Scientist: The target is a helix-turn-helix transcriptional regulator from Actinomycetes, possibly just one domain of it. The site is a mostly helical surface with adjoining loops, and our binder is a nanobody.

The target sequence is: MATQLAEACPIVEVLDHVAGKWSIGIIVAAANGPVRFTELERTVEGISRRMLTLNLRKLERDGLLVRTVYPTVPPKVEYTLTDMARELYASLSGLLGWAERHRGEIACARAVYDAAS

The starting nanobody is: QVQLVESGGGVVQPGRSLRLSCAASGFTVGSSNMGWYRQAPGKQRELVASISEGSGSTNYADSVKGRFTISRDNSKNTMYLQMNSLKPEDTAVYYCAKSISFYGVRFPLYWGQGTQVTVSS

Backbone model:
Amino acid sequence: MATQLAEACPIVEVLDHVAGKWSIGIIVAAANGPVRFTELERTVEGISRRMLTLNLRKLERDGLLVRTVYPTVPPKVEYTLTDMARELYASLSGLLGWAERHRGEIACARAVYDAAS
Amino acid sequence: QVQLVESGGGVVQPGRSLRLSCAASGFTVGSSNMGWYRQAPGKQRELVASISEGSGSTNYADSVKGRFTISRDNSKNTMYLQMNSLKPEDTAVYYCAKSISFYGVRFPLYWGQGTQVTVSS
């Protein structure tokens, strides 16, 4: 049985993490370069400090972010995307571009469907 | 058919100024979230300055605040970056971008080809 080799289907677990609005928001916010916790809190609309902490841990654990502590006074902490996360960001850009191009068609299709109901 | 064309880059001495232009077509600059990004060799592309659709609220990276000014001219459908007191660390390829908002986060979807800015003595 491949259950231990594919425990909880790691790919599905990773997708579940990155498919969340908080994870996507964090990845997008960090795509432009290193970011600090307070910058992310300000940038990602509606995120609580608790949810930001949880999502940063998940992304770091999955190898999508690197947390770097600089020995300044006070200590400076920055988060950066890994190469793997930059590849994911490129895929998200493609998906969002697709959605932007087709959202009118989707709205039309929904209206036709709803009128038939 | 969104197009963005940057111009105004060049080689300048430290302490001098440059003005970058981003001519836009296929959309209206004033009704879009726009920004300037830069990428130095071996570095990640970083946001330098942004200007919001409508109100024109601006935001700047800490490293350029007080030195750079983003603006737009809706009659010319053009965005600008005025770069004063240039430093060697400002050396980069500069890109303009049109973005969408994704859960409040700026998501750049369309890019220009870039213009080189080199600051050296």

Colleague: Numbering runs sequentially along each chain, not by an antibody scheme. Every structure and binding outcome here is computed, not measured. The starting design has no reliable predicted placement on the target.

Scientist: In the first trial, does F102I/R106S, in CDR3, weaken the binder's hold?

Colleague: No, the predicted hold becomes firmer, and this becomes the working design. A defined pose appears, with binder Ile102 against target Leu96 and binder Ser106 grazing target Val28. Isoleucine is a natural hydrophobic partner for leucine, but the mutations come together, so neither gets sole credit.

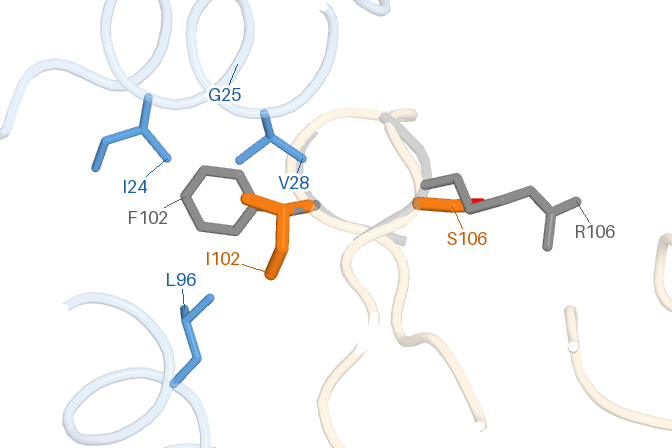
F102I/R106S, with old side chains gray, new ones orange, and target Ile24, Gly25, Val28 and Leu96 blue. In every panel, a dashed line is a polar contact in that particular model; the text counts only contacts that most of the models share.

Scientist: What is the expected outcome of L109V?

Colleague: Probably diminished binding, so leucine stays. In CDR3, Leu109 rests on the target's helical Ser93, Leu96, Gly97 and Glu100. With valine there is no dependable pose, perhaps because the shorter side chain cannot span that patch.

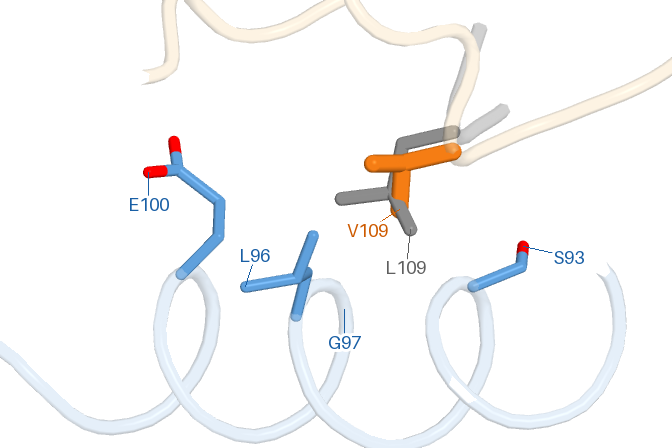
L109V beside target Ser93, Leu96, Gly97 and Glu100.

Scientist: Compared with the working design, does I102L improve binding?

Colleague: No, predicted binding is on a par, and we keep isoleucine. Both isomers lean on target Leu96, which suggests that this contact is indifferent to where the side chain branches.

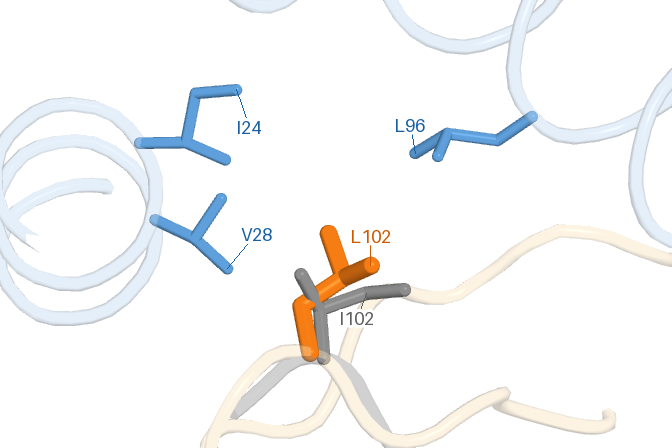
I102L with target Ile24, Val28 and Leu96.

Scientist: Does F107R give better affinity?

Colleague: No, far poorer predicted affinity, so it is dropped. Phe107 in CDR3 lies against target Val28, Tyr89, Leu92, Ser93 and Leu96, while the arginine variant has no convincing placement. This largely nonpolar surface probably suits an aromatic ring much better than a charge.

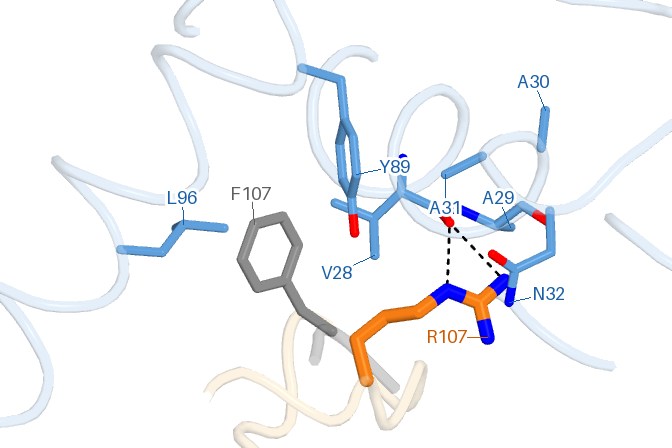
F107R with target residues including Val28, Asn32, Tyr89 and Leu96.

Scientist: Does Y103S/P108Y, also in CDR3, reduce the hold?

Colleague: Yes, the predicted hold is reduced, and neither is kept. Binder Tyr103 sits against target Lys21 and Ile24, and its backbone hydrogen-bonds to that of target Glu45. Binder Pro108 just brushes target Tyr89. The variant has no clear pose; losing the aromatic ring, proline's rigidity or both could be responsible.

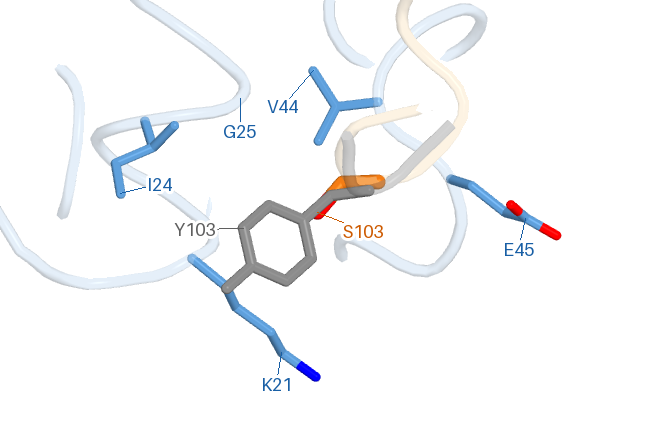
Y103S with target Lys21, Ile24, Gly25, Val44 and Glu45.

Scientist: What should we expect from G104K?

Colleague: Much weaker predicted binding, so glycine stays. Gly104 in CDR3 only skims the target's Thr43 and Glu45, yet lysine leaves no reliable pose, despite the nearby negative charge. The loop may need glycine's small size or backbone freedom.

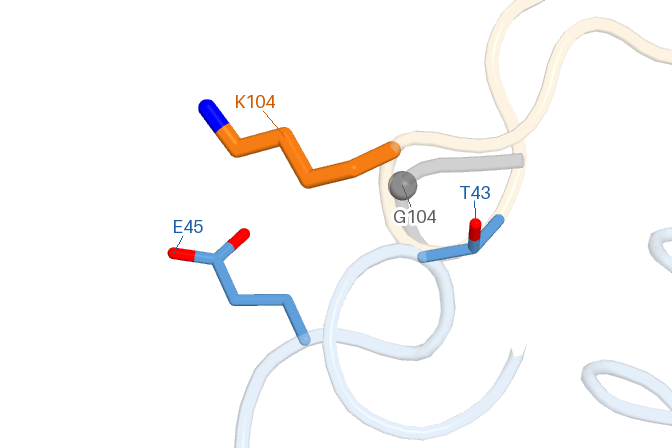
G104K near target Thr43 and Glu45.

Scientist: Does the I102W version bind better than the working design?

Colleague: No, modelled binding is about level, and isoleucine remains. Tryptophan keeps the contact with target Leu96, reaches target Lys21 and Ile24, and hydrogen-bonds to that lysine's backbone. Binder Tyr110 also gains a hydrogen bond to target Glu100. Extra contacts do not necessarily make a better design.

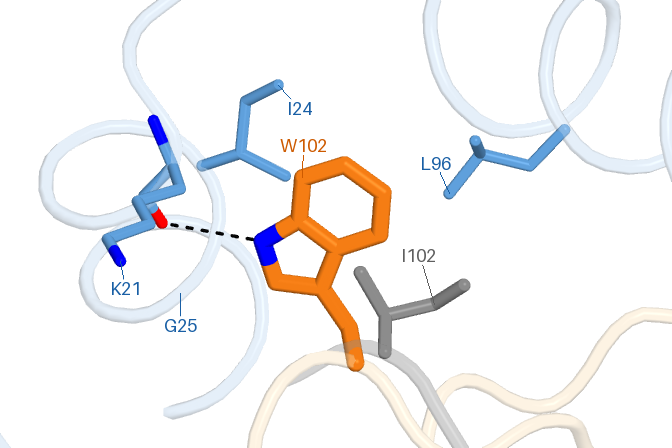
I102W with target Lys21, Ile24, Gly25 and Leu96.

Scientist: Does V29I/V105P raise affinity?

Colleague: Yes, predicted affinity is better, and both join the working design. Binder position 29, in CDR1, has no consistent target contact before or after. In CDR3, Val105 lies against target Val28, Ala29, Thr43 and Val44, whereas proline merely grazes target Glu45.

The pose moves: binder Gln44 meets target Val35 and Glu39, and binder Arg45 hydrogen-bonds to target Asn32. Meanwhile binder Ile102 leaves target Leu96, and binder Phe107 leaves target Tyr89 and Leu92. Proline may usefully stiffen the loop, but this trial cannot separate the mutations.

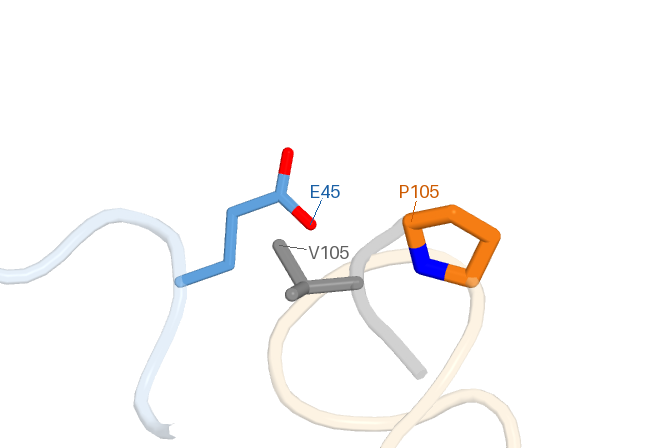
V105P near target Glu45, with the old binder laid onto the new pose.

Scientist: Does I102V/Y110N loosen the hold?

Colleague: No, the predicted hold is about the same, and the pair is not adopted. Binder Val102 nestles against target Val28 and Leu96, where isoleucine only brushes the latter. Late in CDR3, Asn110 gives up tyrosine's faint contact with target Gly97 and Glu100.

The binder shifts, losing the framework contacts of Gln44 and Arg45, while its Ile100, Tyr103 and Pro105 meet target Leu96, Ile24 and Gly25, respectively. Gains and losses may cancel.

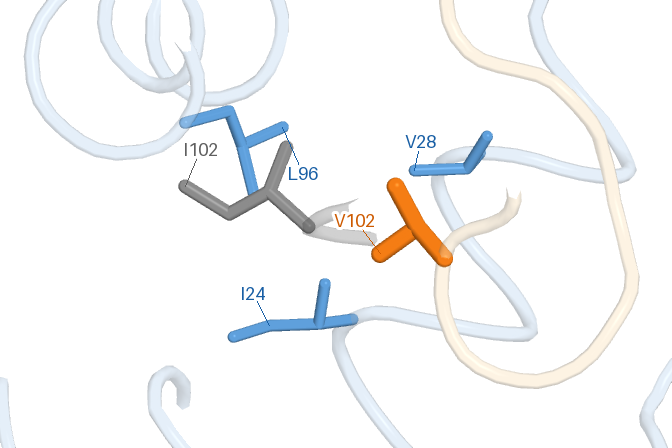
I102V with target Ile24, Val28 and Leu96, the old binder overlaid on the new pose.

Scientist: What is the likely outcome of L109N?

Colleague: Greatly diminished predicted binding, so leucine is retained. Asparagine trades packing against target Ser93 and Leu96 for a hydrogen bond to target Glu100. The pose changes, bringing binder Ile100 and Ile102 onto target Leu96 but losing those same framework contacts. A polar bond seems a poor substitute for leucine's hydrophobic fit.

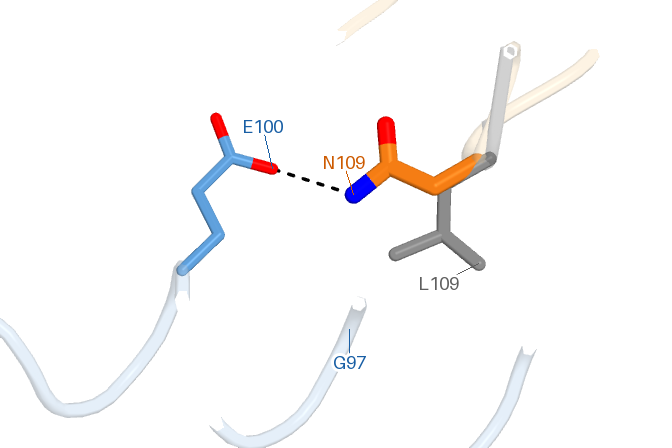
L109N with target Gly97 and Glu100, the old binder overlaid on the new pose.

Scientist: Against the working design, does G104N improve binding?

Colleague: No, computed binding declines sharply, and we keep glycine. Where glycine hardly meets target Glu45, asparagine presses against it and hydrogen-bonds to the backbone of target Thr43. The binder also moves and loses its Gln44 and Arg45 contacts. As with lysine, a side chain here may disturb the loop's shape.

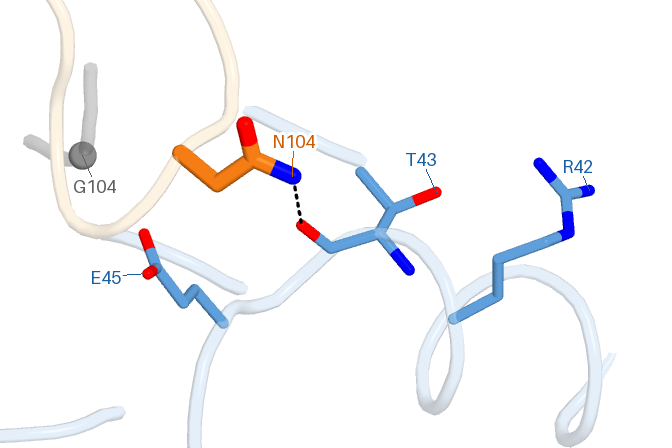
G104N with target Arg42, Thr43 and Glu45, the old binder laid onto the new pose.

Scientist: Does F107H/P108Q bring better affinity?

Colleague: No, expected affinity is far poorer, and both are discarded. Binder Phe107 now lies against target Gly25, Val28 and Thr43, while binder Pro108 has no lasting contact. The variant cannot be placed with confidence. A more polar ring or a looser backbone could explain that.

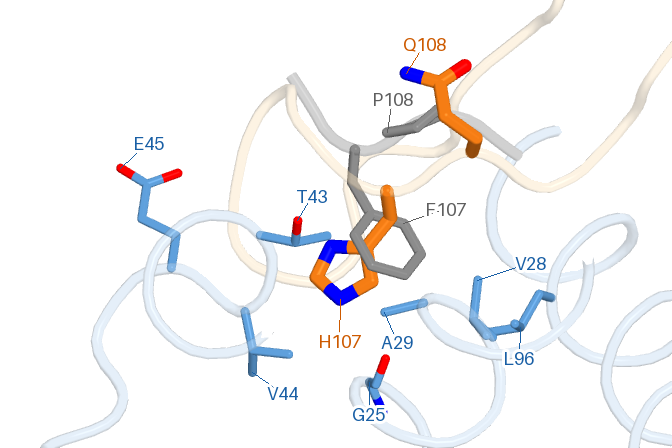
F107H/P108Q with target residues including Gly25, Val28, Thr43 and Leu96.

Scientist: Does Y110H weaken the hold?

Colleague: No, the predicted hold becomes firmer, and histidine enters the working design. Tyrosine only skims target Gly97 and Glu100, whereas histidine rests against that glutamate and hydrogen-bonds to it. The smaller ring may position its donor better for the carboxylate.

The pose also shifts, which may contribute. Binder Gln44 and Arg45 let go, while binder Leu47, Ile102 and Tyr103 meet target Asn32, Leu96 and Ile24, respectively.

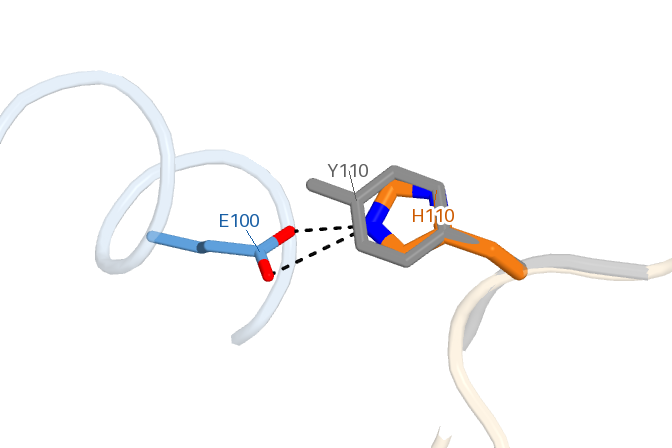
Y110H beside target Glu100, with the old binder laid onto the new pose.

Scientist: What outcome is expected for I102F?

Colleague: Probably diminished binding, so the original phenylalanine is not restored. It keeps the contact with target Leu96 and adds target Ile24 and Gly25, exactly the residues that binder Tyr103 loses. The rings may compete for space, though size alone is no explanation, since tryptophan is tolerated in an earlier working design.

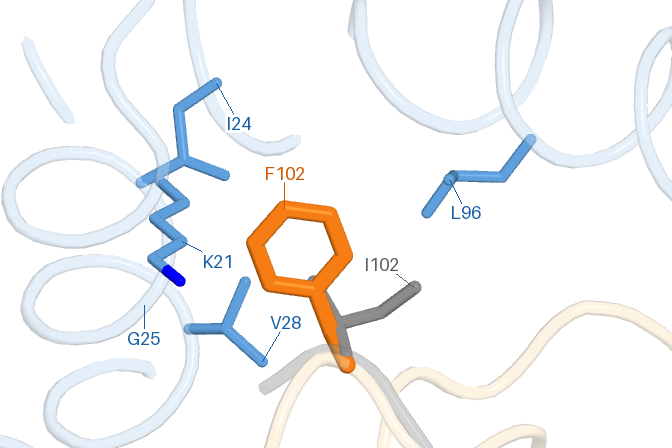
I102F with target Lys21, Ile24, Gly25, Val28 and Leu96.

Scientist: Does the L109I version improve on the working design?

Colleague: No, predicted binding falls steeply, so leucine stays. Isoleucine still meets target Ser93, Leu96 and Gly97, but misses Glu100. That small difference hardly explains so large a drop. Branching next to the backbone, shared with valine, may fit poorly here.

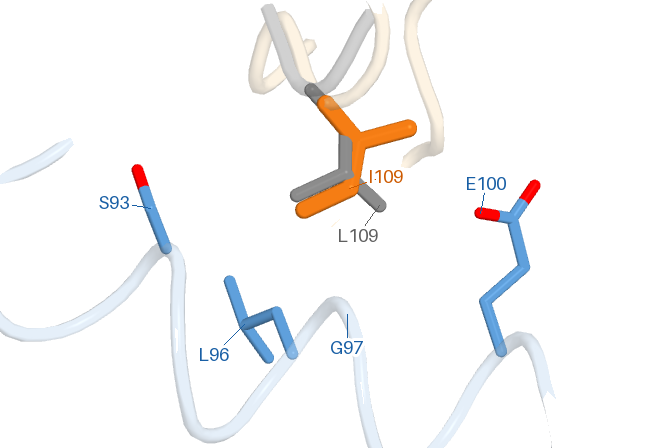
L109I beside target Ser93, Leu96, Gly97 and Glu100.

Scientist: Does I100Y/Y103H give higher affinity?

Colleague: No, poorer modelled affinity, and neither is carried forward. At CDR3 position 100, tyrosine swaps isoleucine's contact with target Leu96 for packing and a hydrogen bond with target Glu100. Binder His103 keeps target Lys21 and the backbone bond to target Glu45, but loses target Ile24 and Gly25.

Binder Ile102 and Pro105 do pick up target Val28 and Val44, respectively. Lost hydrophobic packing at either mutated position may outweigh those gains.

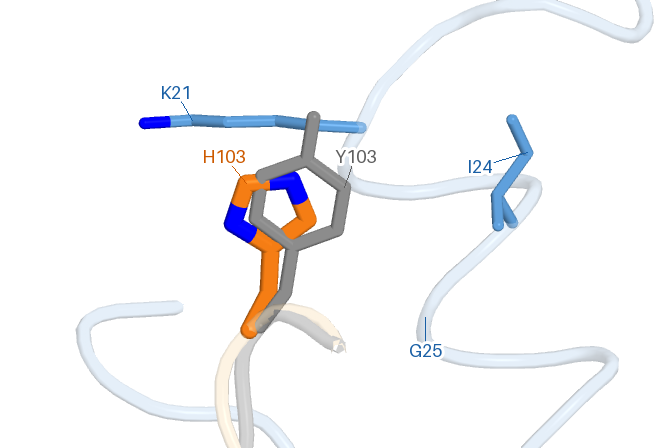
Y103H with target Lys21, Ile24 and Gly25.

Scientist: Does P108V reduce the hold?

Colleague: Yes, the predicted hold is greatly reduced, so proline remains. Binder Pro108 only grazes target Tyr89, yet valine leaves no trustworthy pose. The contacts do not explain this; proline may brace the backbone between binder Phe107 and Leu109.

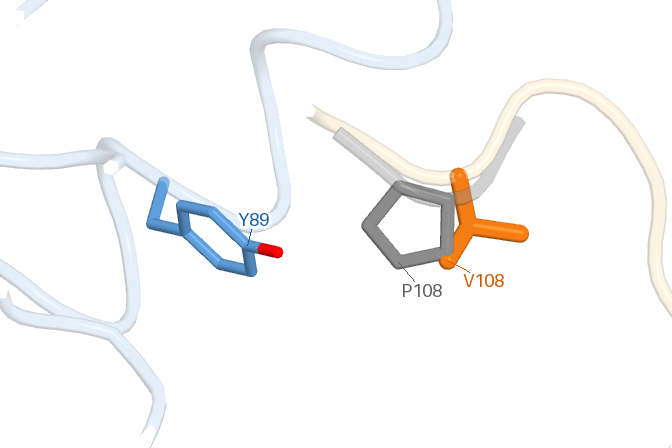
P108V near target Tyr89, with the variant laid onto the earlier design's pose.

Scientist: Which design is best overall?

Colleague: The one carrying V29I/F102I/V105P/R106S/Y110H. Its predicted binding is far better than the starting design's, with moderate confidence in the modelled interface.

Its sequence is: QVQLVESGGGVVQPGRSLRLSCAASGFTIGSSNMGWYRQAPGKQRELVASISEGSGSTNYADSVKGRFTISRDNSKNTMYLQMNSLKPEDTAVYYCAKSISIYGPSFPLHWGQGTQVTVSS

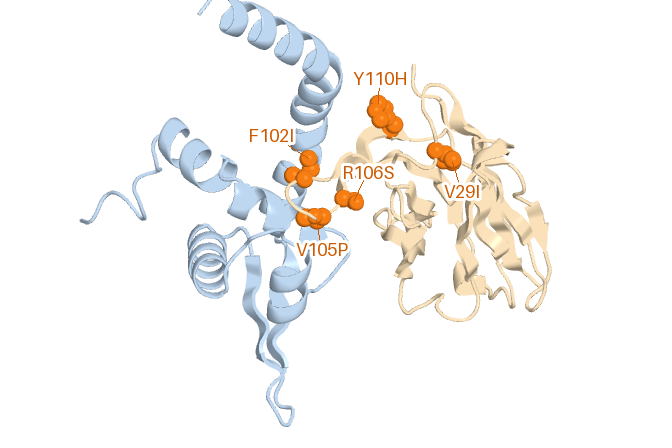
The whole final complex, with the target pale blue, the binder pale orange, and side chains that differ from the start as orange spheres.

Scientist: So what does this target want from a binder?

Colleague: The predictions favor a largely hydrophobic CDR3 spread across the target's helices. Binder Phe107 covers target Val28, Tyr89, Leu92, Ser93 and Leu96, and binder Leu109 continues along that last helix to Glu100. Binder Ile100 and Ile102 also converge on target Leu96. Position 102 is fairly forgiving, although phenylalanine fares worse there.

Around that patch, the favored design sets binder Tyr103 against target Lys21, Ile24 and Gly25, with a backbone bond to target Glu45. Binder Pro105 covers target Gly25, Val28, Ala29 and Thr43, and framework Leu47 meets target Asn32. Target Glu100 takes a hydrogen bond from binder His110 and a salt bridge from binder Lys98. Of these surrounding binder residues, only His110 is tested on its own.

The predictions also favor keeping binder Gly104 and Pro108, probably for loop shape. They argue against arginine at binder position 107, against even close substitutes for Leu109, and against trading hydrophobic packing for an extra hydrogen bond.